# Reading a Binder Interface: Stage III Sporulation Protein AH

## The surface being covered

The target is Stage III sporulation protein AH from Terribacillus, possibly one domain of it. The surface covered by this 94-residue minibinder mixes strands, loops and a short stretch of helix, and sets oily patches beside acidic side chains.

Target sequence: MFEIIETDILAEAYESLMERLCDVCDTFTFAVLPKKMMGQKQTLHTLLESLEPYLKKIEYTNGTRANLFQAHISVPNYYYHFNKESLRLIVDAADSLFYWQQPLLPEDISFLRKDKEYFTMNAHEGYAMLFAEDRYVLELGGTKWSRTN

Starting binder: NEELFKELIEKVRKVVLKFYPNAKDLVDEFEKKAKEVGYEDFKEVRKVIKEFLKNFDDVLTYRVGRSLPVLIRLKRGVKPDEDLEKVIKELEEN

Computed backbone of the complex, before any changes:
């Protein structure tokens, strides 16, 4: 497993990361915090409309995971087919990896391989994790990371 | 597990102070309560965290709630094919 120790991954490096993730992952997911919790800008709504053809499912955070530290918070998580078309949409939507925060975009985009977490992040912390044996997706010029496990 | 529990407390501190720099006194009291329970009983550590987070809005609580399970996966070496809920139950049983 690898921990990213950069503040953000910008522009061309962000696009390259998304492309490499698309080579190994079949699904991406993010949360959309309800308007009563946090505002949503038109950019977020426009993105959801453009992604609709690729929508796999919407799941609310279940009580077991939310119950660890806050059981009453339930938010929808959107799951999408990750392919060449949807790749272009998420590359064009953001200028950087940690841009995935409301109100402009959905919260904390993450990537799955066969229904398992492969790459996850907390954009509000500038923190990301790669759950893989190798660092192929992180071999970007200037990207700093550490092996954890 | 003592080191993991200290790291959970540290993560809560860092995230809260990032968004609420003026909450230092509340954070200091939170850390004191965490030390009093001794970093040995996950149920007690979790309870201290949950009570502390009640002082803040749902967005902060959600974002902290996103961060702590990731940290548990990282520090316990929970592979993508392993059940995180099983690991959490084991922590509670210890």
């Amino acid at each position: 497993m690898f921990e990213i120790i950069e503040t953000d991954i910008l522009a061309e490096a962000y696009e390259s990361l998304m492309e490499r993730l698309c080579d190994v992952c079949d699904t991406f997911t993010f949360a959309v915090l309800p308007k009563k919790m946090m505002g949503q800008k038109q950019t977020l709504h426009t993105l959801l409309e453009s992604l609709e053809p690729y929508l796999k499912k919407i799941e609310y955070t279940n009580g077991t995971r939310a119950n660890l530290f806050q059981a009453h918070i339930s938010v929808p998580n959107y799951y999408y087919h990750f392919n060449k078309e949807s790749l272009r949409l998420i590359v064009d939507a953001a200028d950087s990896l940690f841009y995935w925060q409301q109100p402009l975009l959905p919260e904390d985009i993450s990537f799955l391989r066969k229904d398992k977490e492969y790459f996850t992040m907390n954009a509000h912390e500038g923190y990301a994790m790669l759950f893989a044996e190798d660092r192929y997706v992180l071999e970007l010029g200037g990207t700093k990371w550490s092996r954890t496990n | 597990n003592e080191e993991l529990f200290k790291e959970l407390i540290e993560k809560v501190r860092k995230v809260v102070l990032k968004f609420y720099p003026n909450a230092k006194d509340l954070v200091d009291e939170f850390e004191k309560k965490a030390k009093e329970v001794g970093y040995e009983d996950f149920k007690e550590v979790r309870k201290v965290i949950k009570e502390f987070l009640k002082n803040f809005d749902d967005v902060l609580t959600y974002r902290v709630g996103r961060s702590l399970p990731v940290l548990i996966r990282l520090k316990r070496g929970v592979k993508p094919d392993e059940d995180l809920e099983k690991v959490i139950k084991e922590l509670e049983e210890n």

On the target, F69 lies in an exposed loop, L33, I73 and V75 form an oily patch, and E107, D108 and E125 supply negative charge. In the starting binder, helix 1 reaches H124 and E125, helix 3 covers F69, and helix 4 runs across much of the rest.

Structures here are modelled, and whether a substitution strengthens, weakens or preserves binding was likewise computed, not measured. Whether any of these designs really binds is unknown. Each design is compared with the running best, which at first is the starting binder.

## Helix 4 beside the target's T120–H124 stretch

What is the expected binding outcome of P69Q with V70F?

Probably improved binding, so this design becomes the running best. Binder P69 had no steady contact; Q69 hydrogen-bonds to the backbone of target A66 and N67. V70 packed on target Y127, whereas F70 spreads over T120, M121, N122 and M129. The larger hydrophobic side chain plausibly helps by covering more surface, but the two substitutions are not separated.

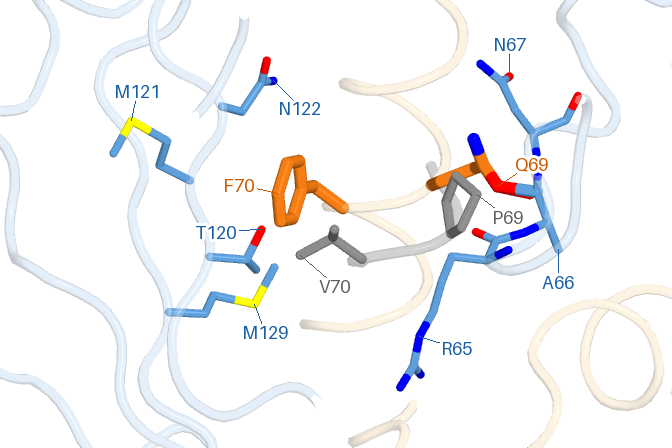
P69Q and V70F near target residues A66, N67, M121 and M129, with the old side chains gray, the new ones orange and the target's residues blue. In every panel, a dashed line is a polar contact in that particular model; the description keeps to bonds found in a majority of the models.

How is the thermodynamic favourability of binding affected by R66F with F70Y?

It is predicted to go down, and the running best stays. Binder R66 made a salt bridge with target D108 and a hydrogen bond to the backbone of M121. F66 packs on both residues but cannot replace the charge pairing, a likely cost. Y70 gains hydrogen bonds to the backbone of A128 and M129, yet the pair still loses overall.

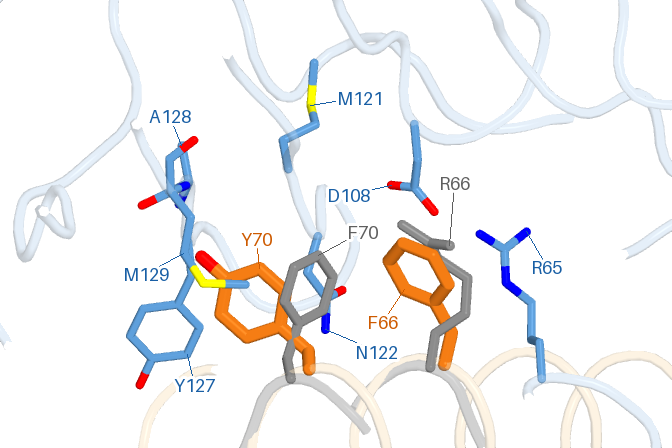
R66F and F70Y, drawn with target residues D108, M121, N122 and M129.

Does the variant carrying R63S and R66N represent an improvement in binding to the target?

No, a large predicted regression; the running best is kept. Binder R63 formed a salt bridge with target E107, packed on M38 and H124, and hydrogen-bonded to the backbone of Q102. S63 holds no steady contact, and N66 only grazes N122. Two positive charges facing acidic residues are gone, which probably matters, and the whole binder shifts in the model.

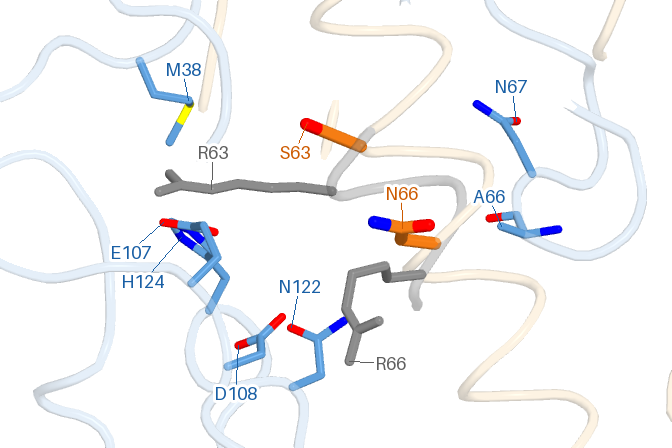
R63S and R66N, drawn with target residues E107, D108, N122 and H124.

## Helix 3 over F69, and the far end of helix 4

Suppose F42W and L53F were introduced into the binder. What would happen to its binding?

It would probably weaken, so the running best is unchanged. W42 still packs on target F69, as F42 did, and F53 now packs there too, where L53 made only slight contact. Elsewhere, binder R63 loses its hydrogen bond to the backbone of Q102, and Q69 loses the one to A66. The extra aromatic contact does not explain the decline; the lost polar contacts may contribute.

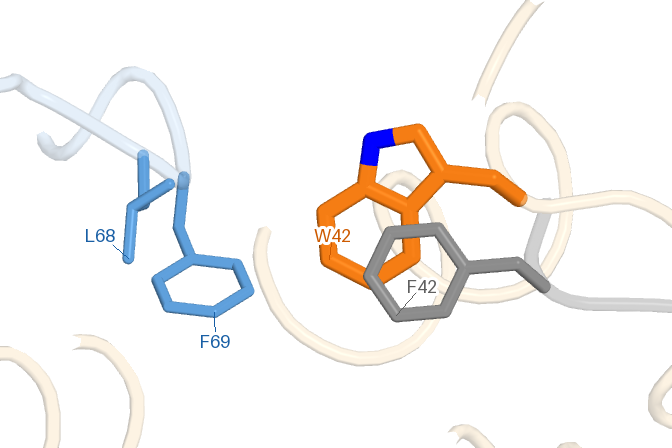
F42W, drawn with target residues L68 and F69.

What is the expected binding outcome of R46N with L74V?

Probably much diminished binding, and the running best remains. Binder R46 packed on target L68 and F69 and hydrogen-bonded to the backbone of L68; the shorter N46 keeps only the packing on F69. At the end of helix 4, L74 packed on M129, while V74 touches I4 instead. Helix 1 also loses contacts with H124 and E125, far from either substitution, and the local changes do not fully explain that.

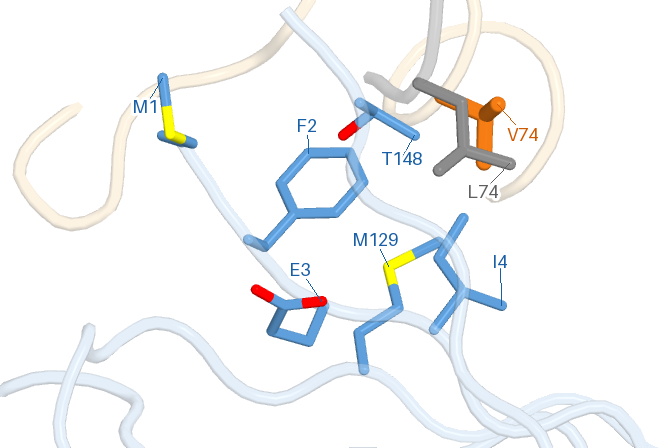
L74V, drawn with target residues E3, I4 and M129.

## The middle of helix 4

How is the thermodynamic favourability of binding affected by Y62N with S67N?

It is predicted to go down sharply, leaving the running best in place. Binder Y62 packed on target L33 and V75, and S67 hydrogen-bonded with N122, H124 and E125. With both asparagines present, the model finds no dependable placement for the binder. Asparagine lacks the aromatic ring that covered the oily patch, a plausible part of the loss, though S67N may contribute as well.

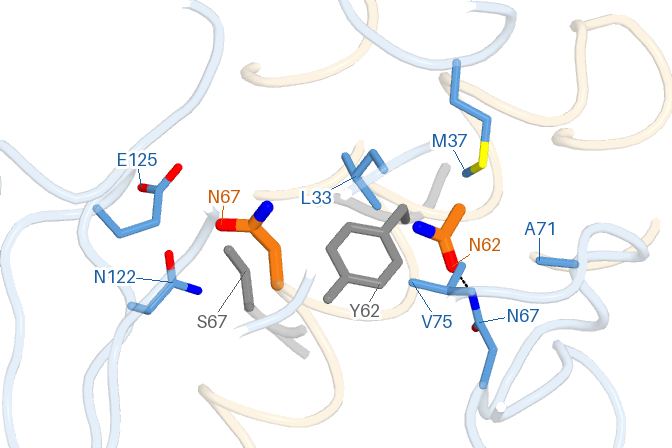
Y62N and S67N, drawn with target residues L33, V75, N122 and E125.

Does the variant carrying R46I and L68V represent an improvement in binding to the target?

No; predicted binding is neither better nor worse, and the running best carries on. I46 gives up binder R46's hydrogen bond to the backbone of target L68 but still packs on F69. V68 also stays against F69, as L68 did. Both new side chains are hydrophobic, which probably suits that aromatic neighbour.

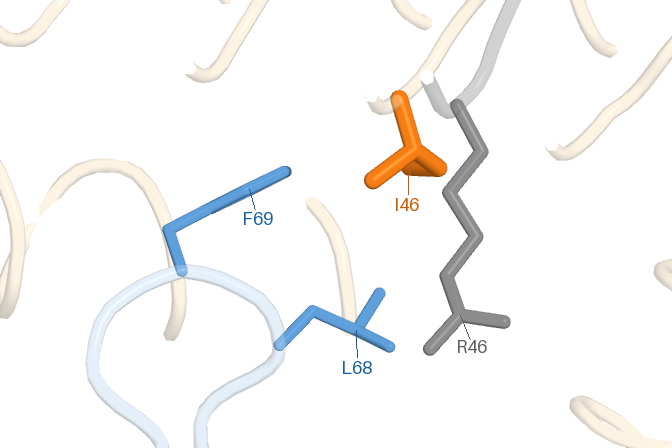
R46I, drawn with target residues L68 and F69.

Suppose L53D and L68N were introduced into the binder. What would happen to its binding?

It would probably weaken greatly; the running best stands. Binder L53 made only slight contact with target F69, while L68 packed firmly on it. The variant has no reliable modelled interface. A polar asparagine is a poor substitute for leucine against F69, which may be part of the problem, but the pair does not show which substitution costs more.

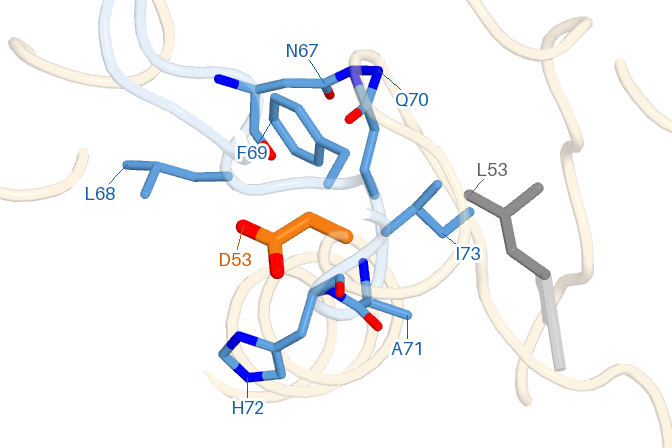
L53D laid onto the earlier design's pose, drawn with target residues L68, F69 and Q70.

## From E125 across to the F69 loop

What is the expected binding outcome of K11M with F70H?

Probably diminished binding, so nothing is carried forward. In helix 1, M11 still packs on target E125 but cannot form the salt bridge that binder K11 made. In helix 4, H70 touches N122, Y127 and M129 but loses F70's packing on T120 and M121. Losing a charge pair is one likely cost; the smaller, more polar ring at 70 may be another.

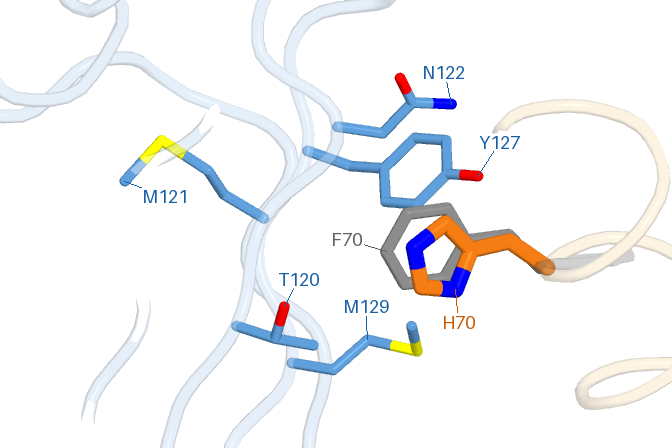
F70H, drawn with target residues T120, M121, N122 and M129.

How is the thermodynamic favourability of binding affected by S67P with L68I?

It is predicted to go down by a large margin, and the running best stays. Binder S67 hydrogen-bonded with target N122, H124 and E125, while L68 packed on F69. The variant yields no trustworthy interface. Proline removes the serine hydroxyl and tends to disrupt a helix interior, so S67P is the likelier culprit, though L68I is not cleared.

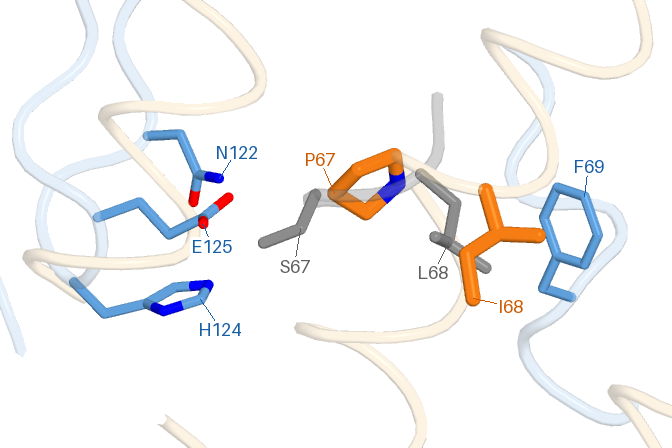
S67P and L68I laid onto the earlier design's pose, drawn with target residues F69, N122, H124 and E125.

Does the variant carrying L53E and E85D represent an improvement in binding to the target?

No; it is predicted to bind about as well as the running best, which is kept. E53 packs on target F69. In helix 5, binder E85 packed on L68, whereas D85 packs on R65 and hydrogen-bonds to its backbone. Position 85 keeps its negative charge, which may help preserve binding near R65. An acidic residue at 53 is evidently tolerable in this pairing.

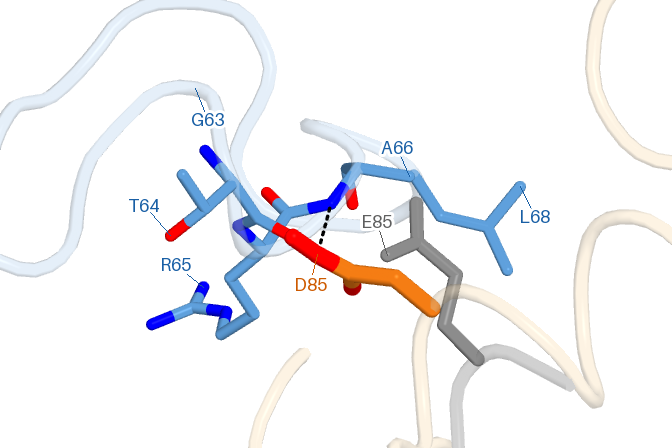
E85D, drawn with target residues R65, A66 and L68.

Suppose G65Q and R66K were introduced into the binder. What would happen to its binding?

Probably little change at all, and the running best holds. K66 keeps binder R66's salt bridge with target D108 but loses the hydrogen bond to the backbone of M121. Q65 adds contacts with T64 and F69, where G65 had barely any. Keeping the positive charge opposite D108 probably accounts for much of the tolerance.

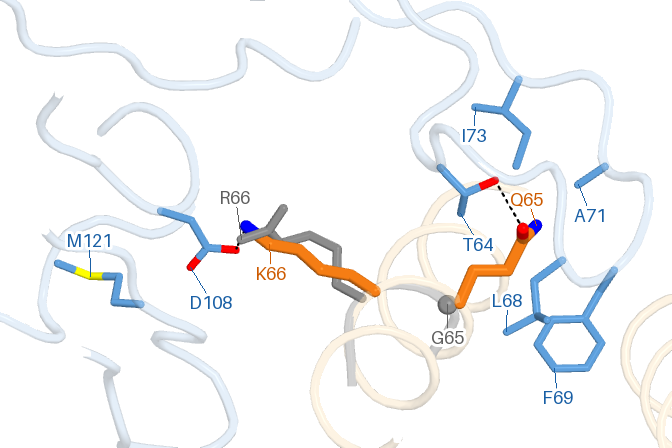
G65Q and R66K, drawn with target residues T64, F69, D108 and M121.

## The end of helix 4, near E3 and F131

What is the expected binding outcome of R73M with L74K?

Probably improved binding, and this design becomes the new running best. Binder R73 had a salt bridge with target E117 and packed on F131; M73 has no steady contact. L74 packed on M129, while K74 packs on E3 and Y127 and forms a salt bridge with E3. That new charge pair plausibly outweighs the one lost, though the substitutions were made together.

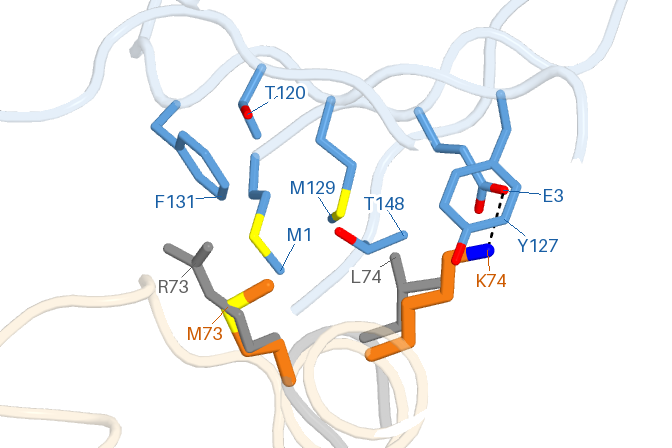
R73M and L74K, drawn with target residues E3, Y127, M129 and F131.

## The start of helix 4, near L33 and M37

How is the thermodynamic favourability of binding affected by D58Y with T61F?

It is predicted to go down steeply, so the running best is retained. Binder D58 packed on target L33, P34 and I73, and T61 packed on Q70 and I73. With the two aromatic residues, no convincing pose emerges. Both are much larger than the residues they replace, and crowding is a reasonable guess.

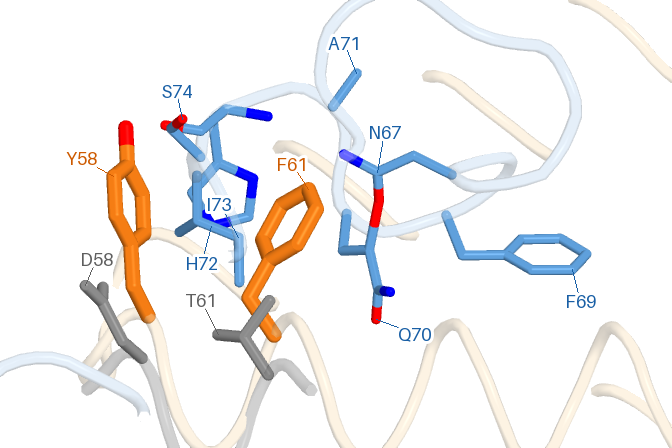
D58Y and T61F laid onto the earlier design's pose, drawn with target residues Q70, H72 and I73.

Does the variant carrying D57F and D58E represent an improvement in binding to the target?

No, a large predicted regression, and the running best is unchanged. Binder D57, in the loop before helix 4, packed on target M37; F57 finds no steady partner. E58 packs on M37 instead of L33, P34 and I73. The binder shifts, and K11 loses its salt bridge with E125. The longer side chain at 58 may fit less well, but D57F could equally be responsible.

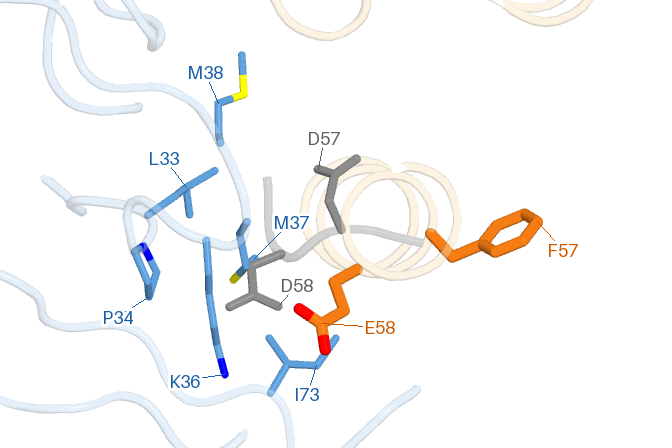
D57F and D58E, drawn with target residues L33, P34, M37 and I73.

## The whole interface

The overall best is the design carrying P69Q, V70F, R73M and L74K, predicted to bind far better than the starting binder.

Best design: NEELFKELIEKVRKVVLKFYPNAKDLVDEFEKKAKEVGYEDFKEVRKVIKEFLKNFDDVLTYRVGRSLQFLIMKKRGVKPDEDLEKVIKELEEN

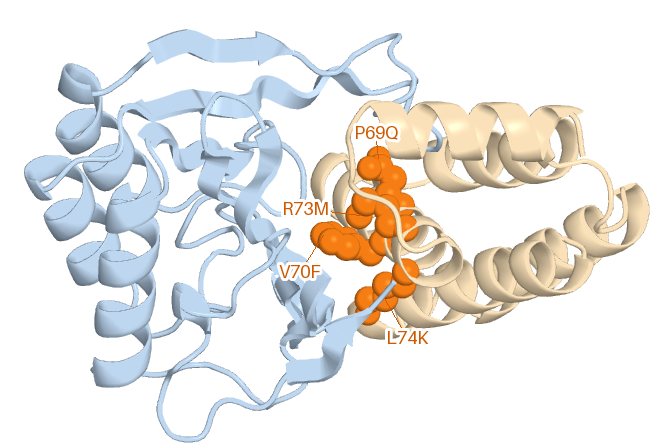
The whole complex, with the target pale blue, the binder pale orange and the side chains that differ from the start shown as orange spheres.

## What this target wants from a binder

The predictions favor positive charge opposite the target's acidic residues: K11 facing E125, R63 facing E107, R66 facing D108 and K74 facing E3. Lysine is tolerated at 66 when paired with G65Q; phenylalanine and asparagine there belong to losing pairs.

Around F69, the predictions favor a hydrophobic residue at 68, with leucine the safest choice and valine tolerated alongside R46I. Position 46 accepts isoleucine in that pair, while asparagine appears in a much weaker one. Position 53 is more permissive than its neighbours, since glutamate is tolerated there. At 70, phenylalanine is favored; tyrosine and histidine both appear in weaker pairs.

Y62 suits the oily patch of L33 and V75, and S67 suits the polar group of N122, H124 and E125. D58 and T61 are best left compact. The changes to avoid are proline within helix 4, bulk at its start and the loss of charges that face acids. Because every design changed two residues at once, these remain leanings for single positions, not proof.